Side-chain swaps in a nanobody against a Microvirga DUF533 protein

The target is a DUF533 domain-containing protein from Microvirga.

Target sequence: MDPFVSALEELAEALTAGEDPEQALPDIAGEHDLPVQALRNRALRAFGPLETYKQRQAELKKERDQTARRRDPVFAGASFLAAVASLSPKLSVDERQAEIGRLAEEYDVDPAAHKEAIERLRKR

Starting nanobody: QLQLVESGGGLVQAGGSLRLSCTASGSARNMGWFRQGPGKEREFVAVILSDGGTTYYVDSVKGRFTISRDNAKNTLYLQMNSLKSEDTAVYYCAATSIKRPIEPDWGKGTRVTVSS

Predicted starting complex, target first:
């Protein structure tokens, strides 16, 4: 087991709790019998600047939470189906399938969840 | 984020018509209408893509409702004809932007009441 892994995990917890890196590093390095500067160098590579770690993690969490709340799969699915409905009837089977795949990626939808609706739009 | 303001709601008799508008604070990518009836979950009504001509409707409104947009005015419309009591709902405007192409912003809604 890499002896730095446990120390880095404890450091991440301390930084998340708002502890001062200059106080936490010597304490954690001592507990794990590691040189303080070696732990600092590993922590910088793993976490980036230690003094702003908590704020940067909180900002990332806020962005993830807002993104999850703002996504609307019904709106995305309807927009995807509108685009599928507008596909040229002159496309070959393979070309149509490729375009549906591209549209599904663009709208971040699972085309299997819309299989029946896609088939109805094809027969129009 | 886009700010969206709906207008045009009101009381109308069954069989009547009503036109909703929604003005966006800036350029929108895709725009749509949703509605929430009394005691019901919000449901999709119609969407129009940024090209202004590509549309999709829920089956219950096809042939009666027409979605359109005026990109120069950043305005979305919903023409509602042959209104039925089941169309009674708060109607919400939704729009995506280039920065957030699958994460819509929502308006506060405009109330439509269809009396029998």
């Amino acid at each position: 087991m890499d002896p730095f892994v446990s120390a880095l995990e404890e450091l991440a917890e301390a930084l998340t709790a708002g502890e001062d890196p200059e106080q936490a590093l010597p304490d954690i390095a001592g507990e794990h019998d590691l040189p303080v500067q070696a732990l600092r160098n590993r922590a910088l590579r793993a976490f980036g600047p230690l003094e702003t770690y908590k704020q940067r993690q909180a900002e990332l969490k806020k962005e993830r939470d807002q993104t999850a709340r703002r996504r609307d799969p019904v709106f995305a699915g309807a927009s995807f189906l509108a685009a599928v409905a507008s596909l040229s009837p002159k496309l070959s089977v393979d070309e149509r399938q490729a375009e549906i795949g591209r549209l599904a990626e663009e709208y971040d939808v699972d085309p299997a969840a819309h299989k029946e609706a896609i088939e109805r739009l094809r027969k129009r | 984020q886009l700010q969206l303001v709906e207008s045009g709601g009101g009381l109308v008799q069954a069989g009547g018509s009503l036109r909703l508008s929604c003005t966006a604070s800036g350029s929108a990518r895709n725009m749509g209408w949703f509605r929430q009836g009394p005691g019901k979950e919000r449901e999709f009504v119609a969407v129009i893509l940024s090209d202004g001509g590509t549309t999709y409707y829920v089956d219950s409104v096809k042939g009666r409702f027409t979605i359109s947009r005026d990109n120069a005015k950043n305005t979305l419309y919903l023409q509602m004809n042959s209104l039925k009591s089941e169309d009674t709902a708060v109607y919400y405007c939704a729009a995506t932007s280039i920065k957030r192409p699958i994460e819509p912003d929502w308006g506060k809604g405009t109330r439509v009441t269809v009396s029998s």

All structures and outcomes here are computed predictions, untested by experiment.

The first variant changes the starting nanobody, the initial working design, by Ile102Tyr and Glu103Pro. Ile102 rests against target Tyr107 and Asp108, and Glu103 against target Thr67 and Arg70. With these swaps, the modelled complex seems more loosely bound. No reliable pose emerges, though proline may restrict the binder's loop unfavorably.

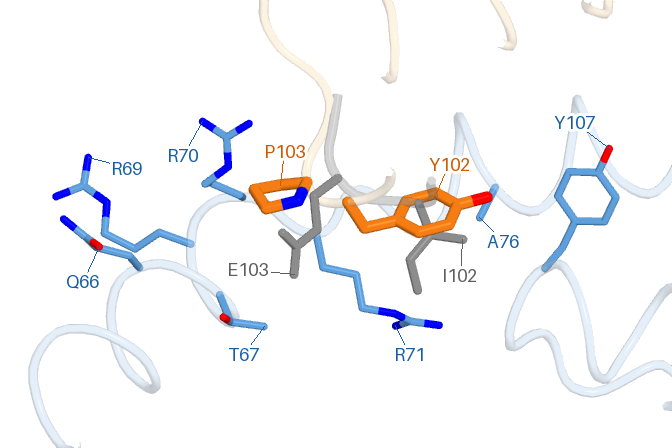
Ile102Tyr and Glu103Pro overlaid on the earlier pose, with old side chains gray, new ones orange, and target residues, including Arg70 and Tyr107, blue. Here and below, any dashes link polar atoms that lie close in one sampled model; only those that persist from model to model count as bonds in the text.

Leu49Phe comes with Glu103Ile. Leu49 lies on the target helix at Ser79, Ala82 and Ala83, while Glu103 meets target Thr67 and Arg70. The prediction suggests poorer binding. The new contacts are uncertain; a ring may fit the helix less well, or the acid near Arg70 may be missed.

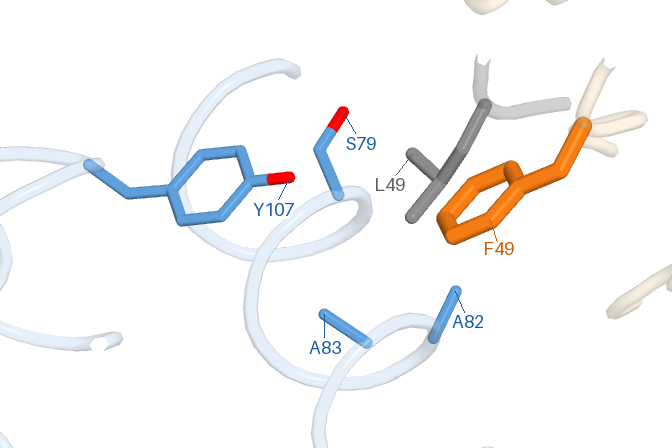
Leu49Phe beside target Ser79, Ala82 and Ala83.

Tyr56Met replaces a ring covering target Ala78, Leu81 and Ala82, and Glu103Lys reverses the charge beside target Arg70. The pair is predicted to underperform the working design. The binder shifts: Met56 loses Ala78, Lys103 moves to target Asp72, and binder Pro104 leaves that aspartate. Reduced helix coverage and repulsion from Arg70 could both contribute.

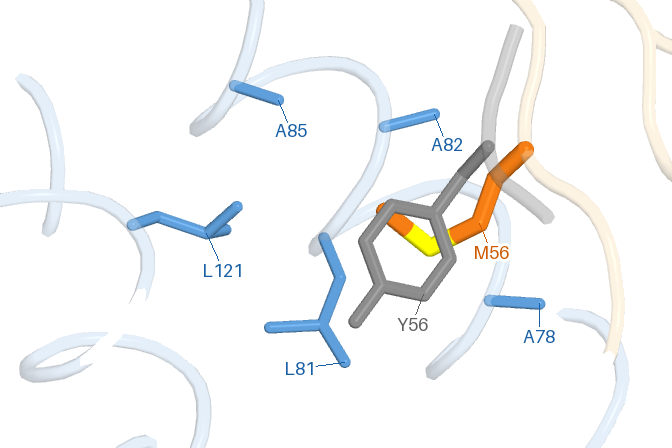
Tyr56Met beside target Ala78, Leu81 and Ala82.

Glu103Trp and Pro104Lys change neighbors that touch target Thr67 and Arg70, and Asp72 and Phe75, respectively. Upon these swaps, the complex is expected to form far less readily. The model cannot place the binder with confidence, perhaps because the loop gains bulk while losing its acid and its rigid proline.

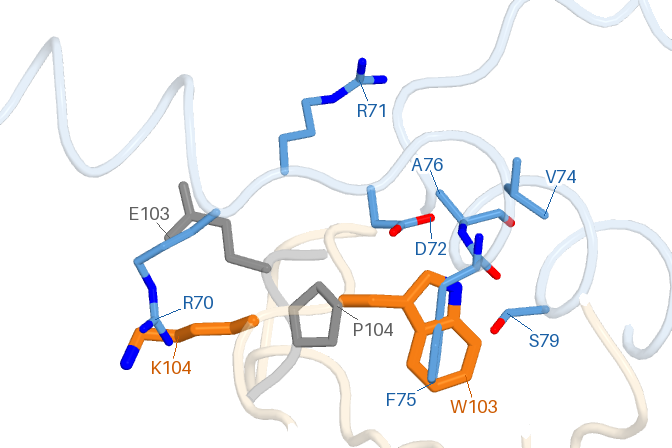
Glu103Trp and Pro104Lys overlaid on the earlier pose, near target Arg70, Asp72 and Phe75.

Gly32Arg puts a long, charged side chain where glycine only grazes target Phe75. Against the working design, this variant is predicted to bind far more weakly. No dependable pose results, but the lone swap suggests that glycine leaves room the target's ring needs.

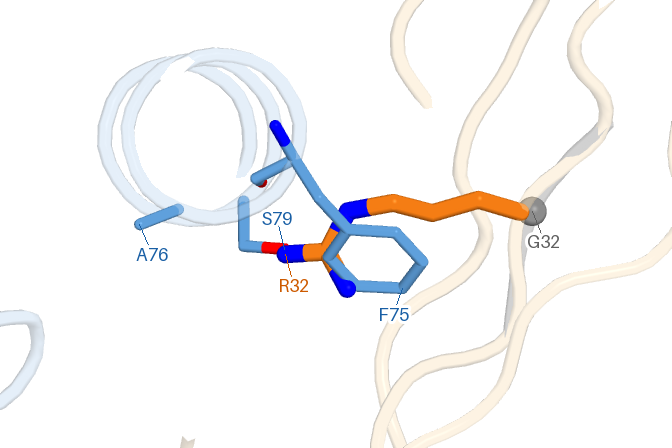
Gly32Arg overlaid on the earlier pose, near target Phe75, Ala76 and Ser79.

Leu49Tyr enlarges the residue on target Ser79, Ala82 and Ala83, and Ala94Trp enlarges one touching target Phe75. With both, the modelled complex seems much more loosely bound. Its geometry is unresolved, and either ring could crowd the helix.

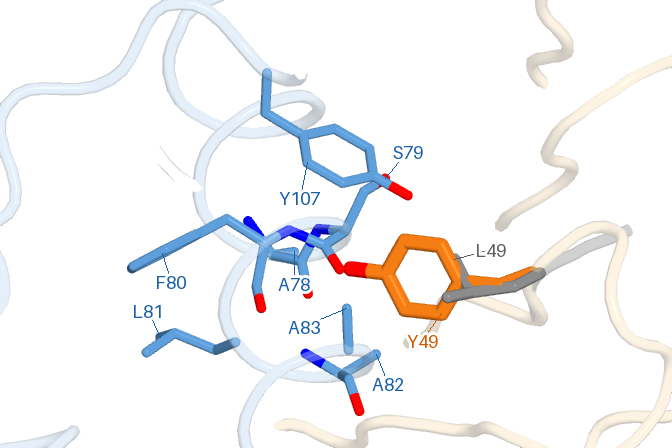
Leu49Tyr overlaid on the earlier pose, near target Ser79, Ala82 and Ala83.

Arg29Leu replaces the salt-bridge partner of target Glu106, while Glu103Tyr replaces the acid by target Thr67 and Arg70. The calculation points to poorer binding. Without a trustworthy pose, lost charge pairing is only a plausible explanation.

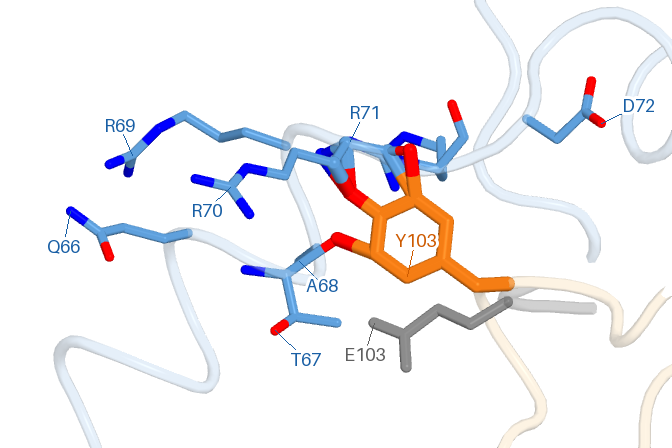
Glu103Tyr beside target Thr67 and Arg70.

Leu49Phe returns, now with Thr54Ser. Both original residues touch target Ala82, and Leu49 also meets Ser79 and Ala83. In the prediction, this set falls far behind the working design. The contacts cannot be read reliably, but reshaping two residues around Ala82 may spoil a close fit.

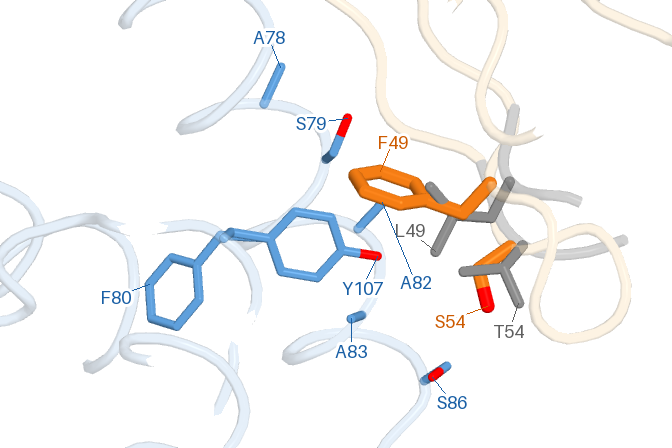
Leu49Phe and Thr54Ser overlaid on the earlier pose, near target Ser79, Ala82 and Ser86.

Gly32Arg is paired with Arg100Asn. Gly32 sits at the edge of target Phe75, and Arg100 lies near the similarly charged target Arg70. After these swaps, the complex is expected to form far less readily. No clear pose appears; any relief from repulsion is probably outweighed by crowding at position 32.

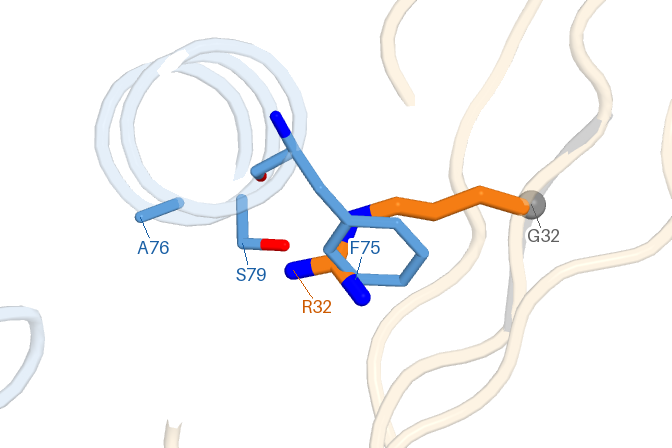
Gly32Arg overlaid on the earlier pose, beside target Phe75 and Ser79.

Ala95Leu and Thr96Val add hydrophobic character near target Phe75, which Ala95 skims and Thr96 contacts directly. This variant is predicted to bind far more weakly, so the starting sequence remains the working design. Its placement is uncertain. Leucine may disturb the binder's local structure, or the threonine hydroxyl may matter.

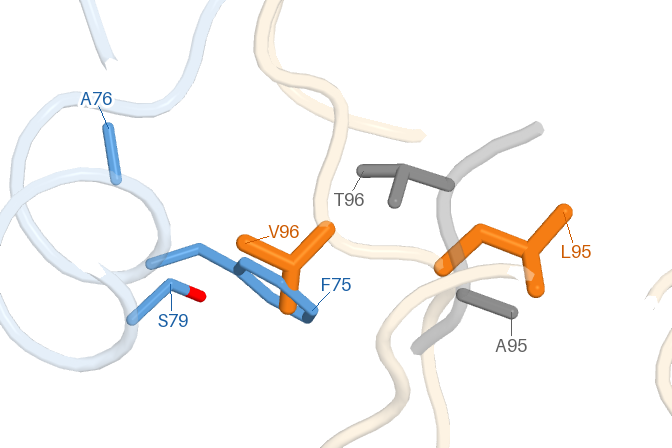
Ala95Leu and Thr96Val overlaid on the earlier pose, near target Phe75.

Thr54Arg lengthens a residue that rests on target Ala82. With this swap, the modelled complex seems more tightly bound, and Arg54 enters the working design. It lies against target Ser86, one helical turn farther along. No salt bridge appears, so the benefit probably comes from reach and packing.

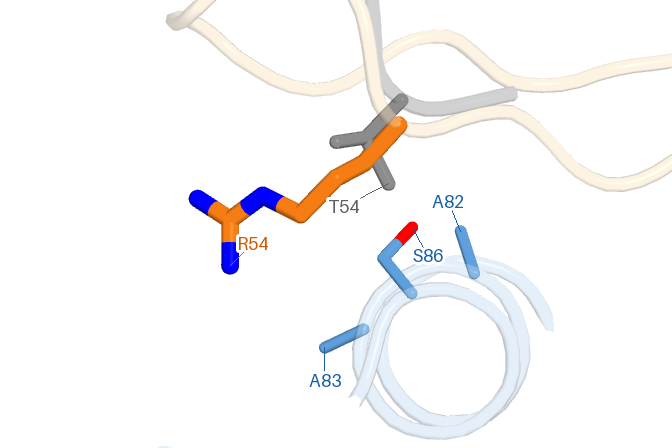
Thr54Arg beside target Ala82, Ala83 and Ser86.

Ser50Arg changes a residue with no lasting target contact, and Ile102Leu reshapes the one on target Tyr107 and Asp108. The prediction suggests better binding, and both swaps are carried forward. Arg50 also finds no steady partner, while Leu102 touches target Arg71 and Tyr107. That makes leucine the likelier contributor, although neither swap is tested alone.

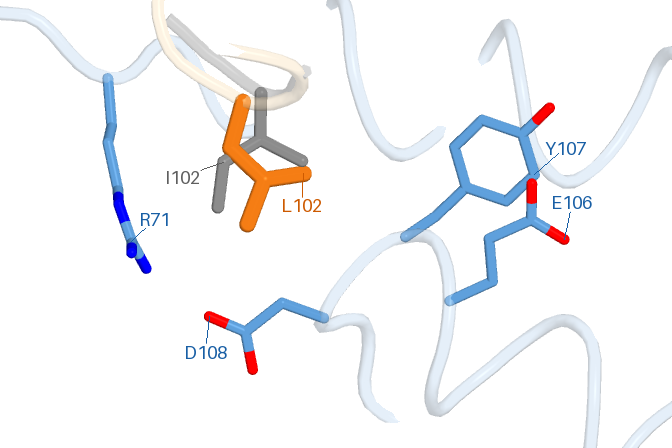
Ile102Leu beside target Arg71, Tyr107 and Asp108.

Arg50Ser restores serine at that unengaged position, and Pro104Thr replaces the proline on target Asp72 and Phe75. The pair is predicted to outperform the working design and is adopted. Thr104 keeps both contacts and adds two hydrogen bonds involving backbone with target Arg70, one of them between the two main chains. Binder Asn30 and Glu103 gain hydrogen bonds to target Ser79 and Thr67, respectively. Meanwhile, binder Asp59 loses a salt bridge to target Arg120, and Leu102 leaves target Arg71. Unlike proline, threonine has a backbone NH to donate and allows more flexibility, which may let the loop settle against Arg70, though the reversion could also contribute.

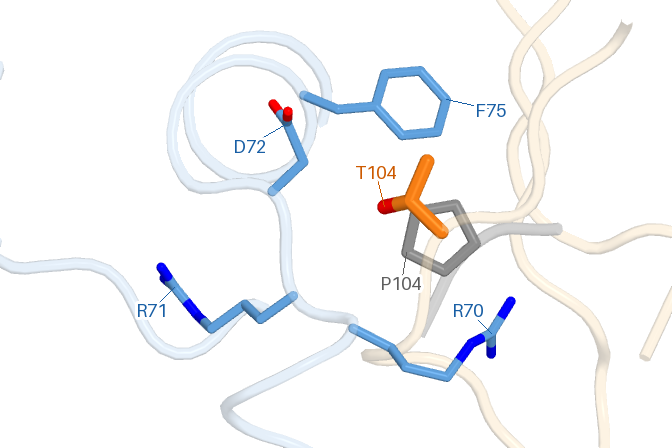
Pro104Thr beside target Arg70, Asp72 and Phe75.

Arg29Ser is combined with Leu49Phe. Arg29 pairs with target Glu106 and leans on Tyr107, while Leu49 covers target Ser79, Ala82 and Ala83. Upon these swaps, the complex is expected to form far less readily. Ser29 has no stable contact. Phe49 keeps the helix contacts and reaches Tyr107, but binder Val47 loses target Ser79 and binder Leu102 loses target Asp108. The missing salt bridge is a likely cost, and the ring may displace its neighbors.

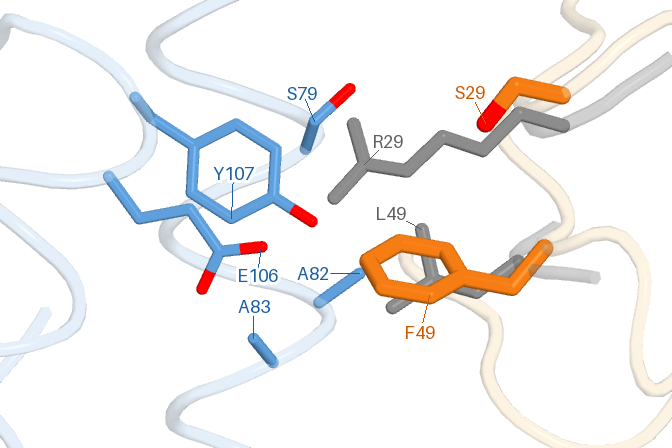
Arg29Ser and Leu49Phe near target Ser79, Ala82, Glu106 and Tyr107.

Glu103Pro and Thr104Asp alter the loop along target Arg70. Glu103 now forms a salt bridge with that arginine and a hydrogen bond with target Thr67, while Thr104 makes the backbone bonds. Against the working design, this variant is predicted to bind far more weakly. The pose shifts, Pro103 only brushes Arg70, and Asp104 bonds instead to the backbone of target Asp72. Binder Asp105 loses its own salt bridge to Arg70, and binder Arg29 and Leu102 leave target Tyr107 and Asp108. The polar network appears to unravel as a unit.

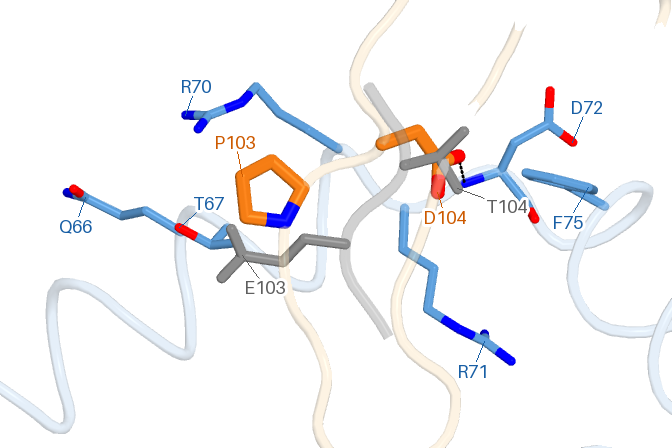
Glu103Pro and Thr104Asp beside target Thr67, Arg70 and Asp72.

Leu102Tyr places a ring where leucine now touches target Asp108. With it, the modelled complex seems about as tightly bound, and leucine stays. Tyr102 contacts target Tyr107 and Asp108 and hydrogen-bonds to the backbone of target Glu106, while binder Asn30 gains packing against target Ser79. These added contacts do not explain the level result.

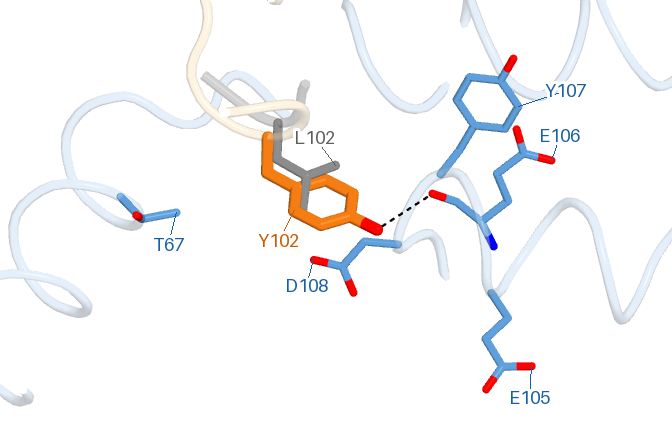
Leu102Tyr beside target Glu106, Tyr107 and Asp108.

Tyr56Phe removes the hydroxyl from a ring lying on target Ala78, Leu81, Ala82 and Leu121. The prediction suggests essentially unchanged binding, and tyrosine stays. Phe56 meets the same residues, implying that the ring does the work on this nonpolar patch.

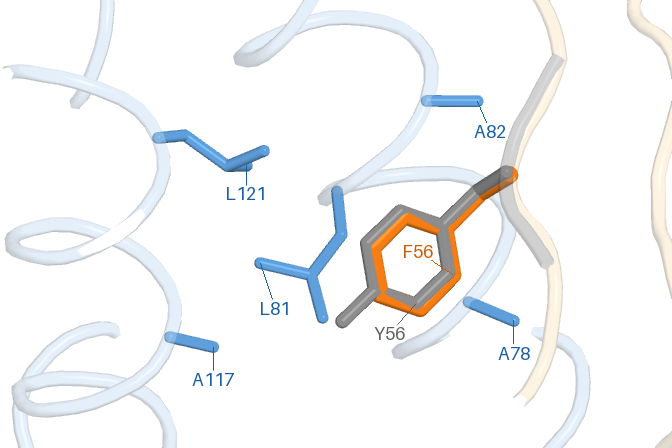
Tyr56Phe beside target Ala78, Leu81, Ala82 and Leu121.

The best design overall carries Thr54Arg, Ile102Leu and Pro104Thr, and is predicted to bind far better than the starting nanobody.

Its sequence: QLQLVESGGGLVQAGGSLRLSCTASGSARNMGWFRQGPGKEREFVAVILSDGGRTYYVDSVKGRFTISRDNAKNTLYLQMNSLKSEDTAVYYCAATSIKRPLETDWGKGTRVTVSS

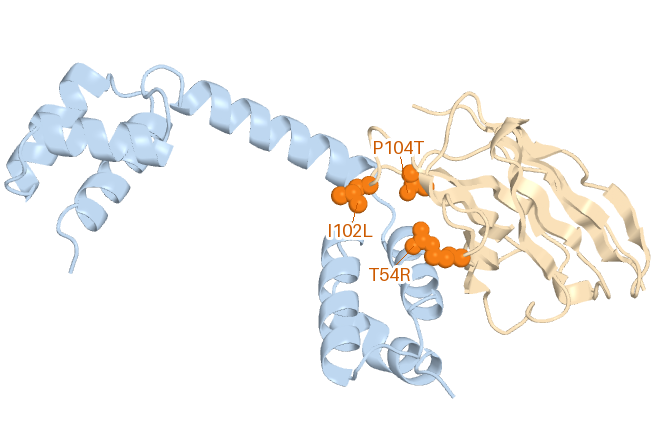
The final complex, with the target pale blue, the binder pale orange, and side chains that differ from the start as orange spheres.

The predictions favor a binder that fits closely along the target helix from Val74 to Ser86. Target Phe75 sits among binder Asn30, Phe34, Val47, Ala94, Thr96 and Thr104, with Gly32 apparently leaving it room. Farther along, the favored binder has leucine at 49, a long side chain such as arginine at 54, and an aromatic ring at 56, with or without a hydroxyl.

Around that core, the predictions favor polar pairing: binder Arg29 with target Glu106, binder Glu103 and Asp105 with target Arg70, and a residue at 104 whose backbone can bond to that arginine. Binder Arg42 also pairs with target Asp72, though no swap probes it, and position 102 accepts leucine or tyrosine. Arginine at 32 is the clearest thing to avoid. Rings at 49, extra bulk at 94 or 95, and replacement of Arg29 or Glu103 also look unfavorable, although each is seen only alongside another swap.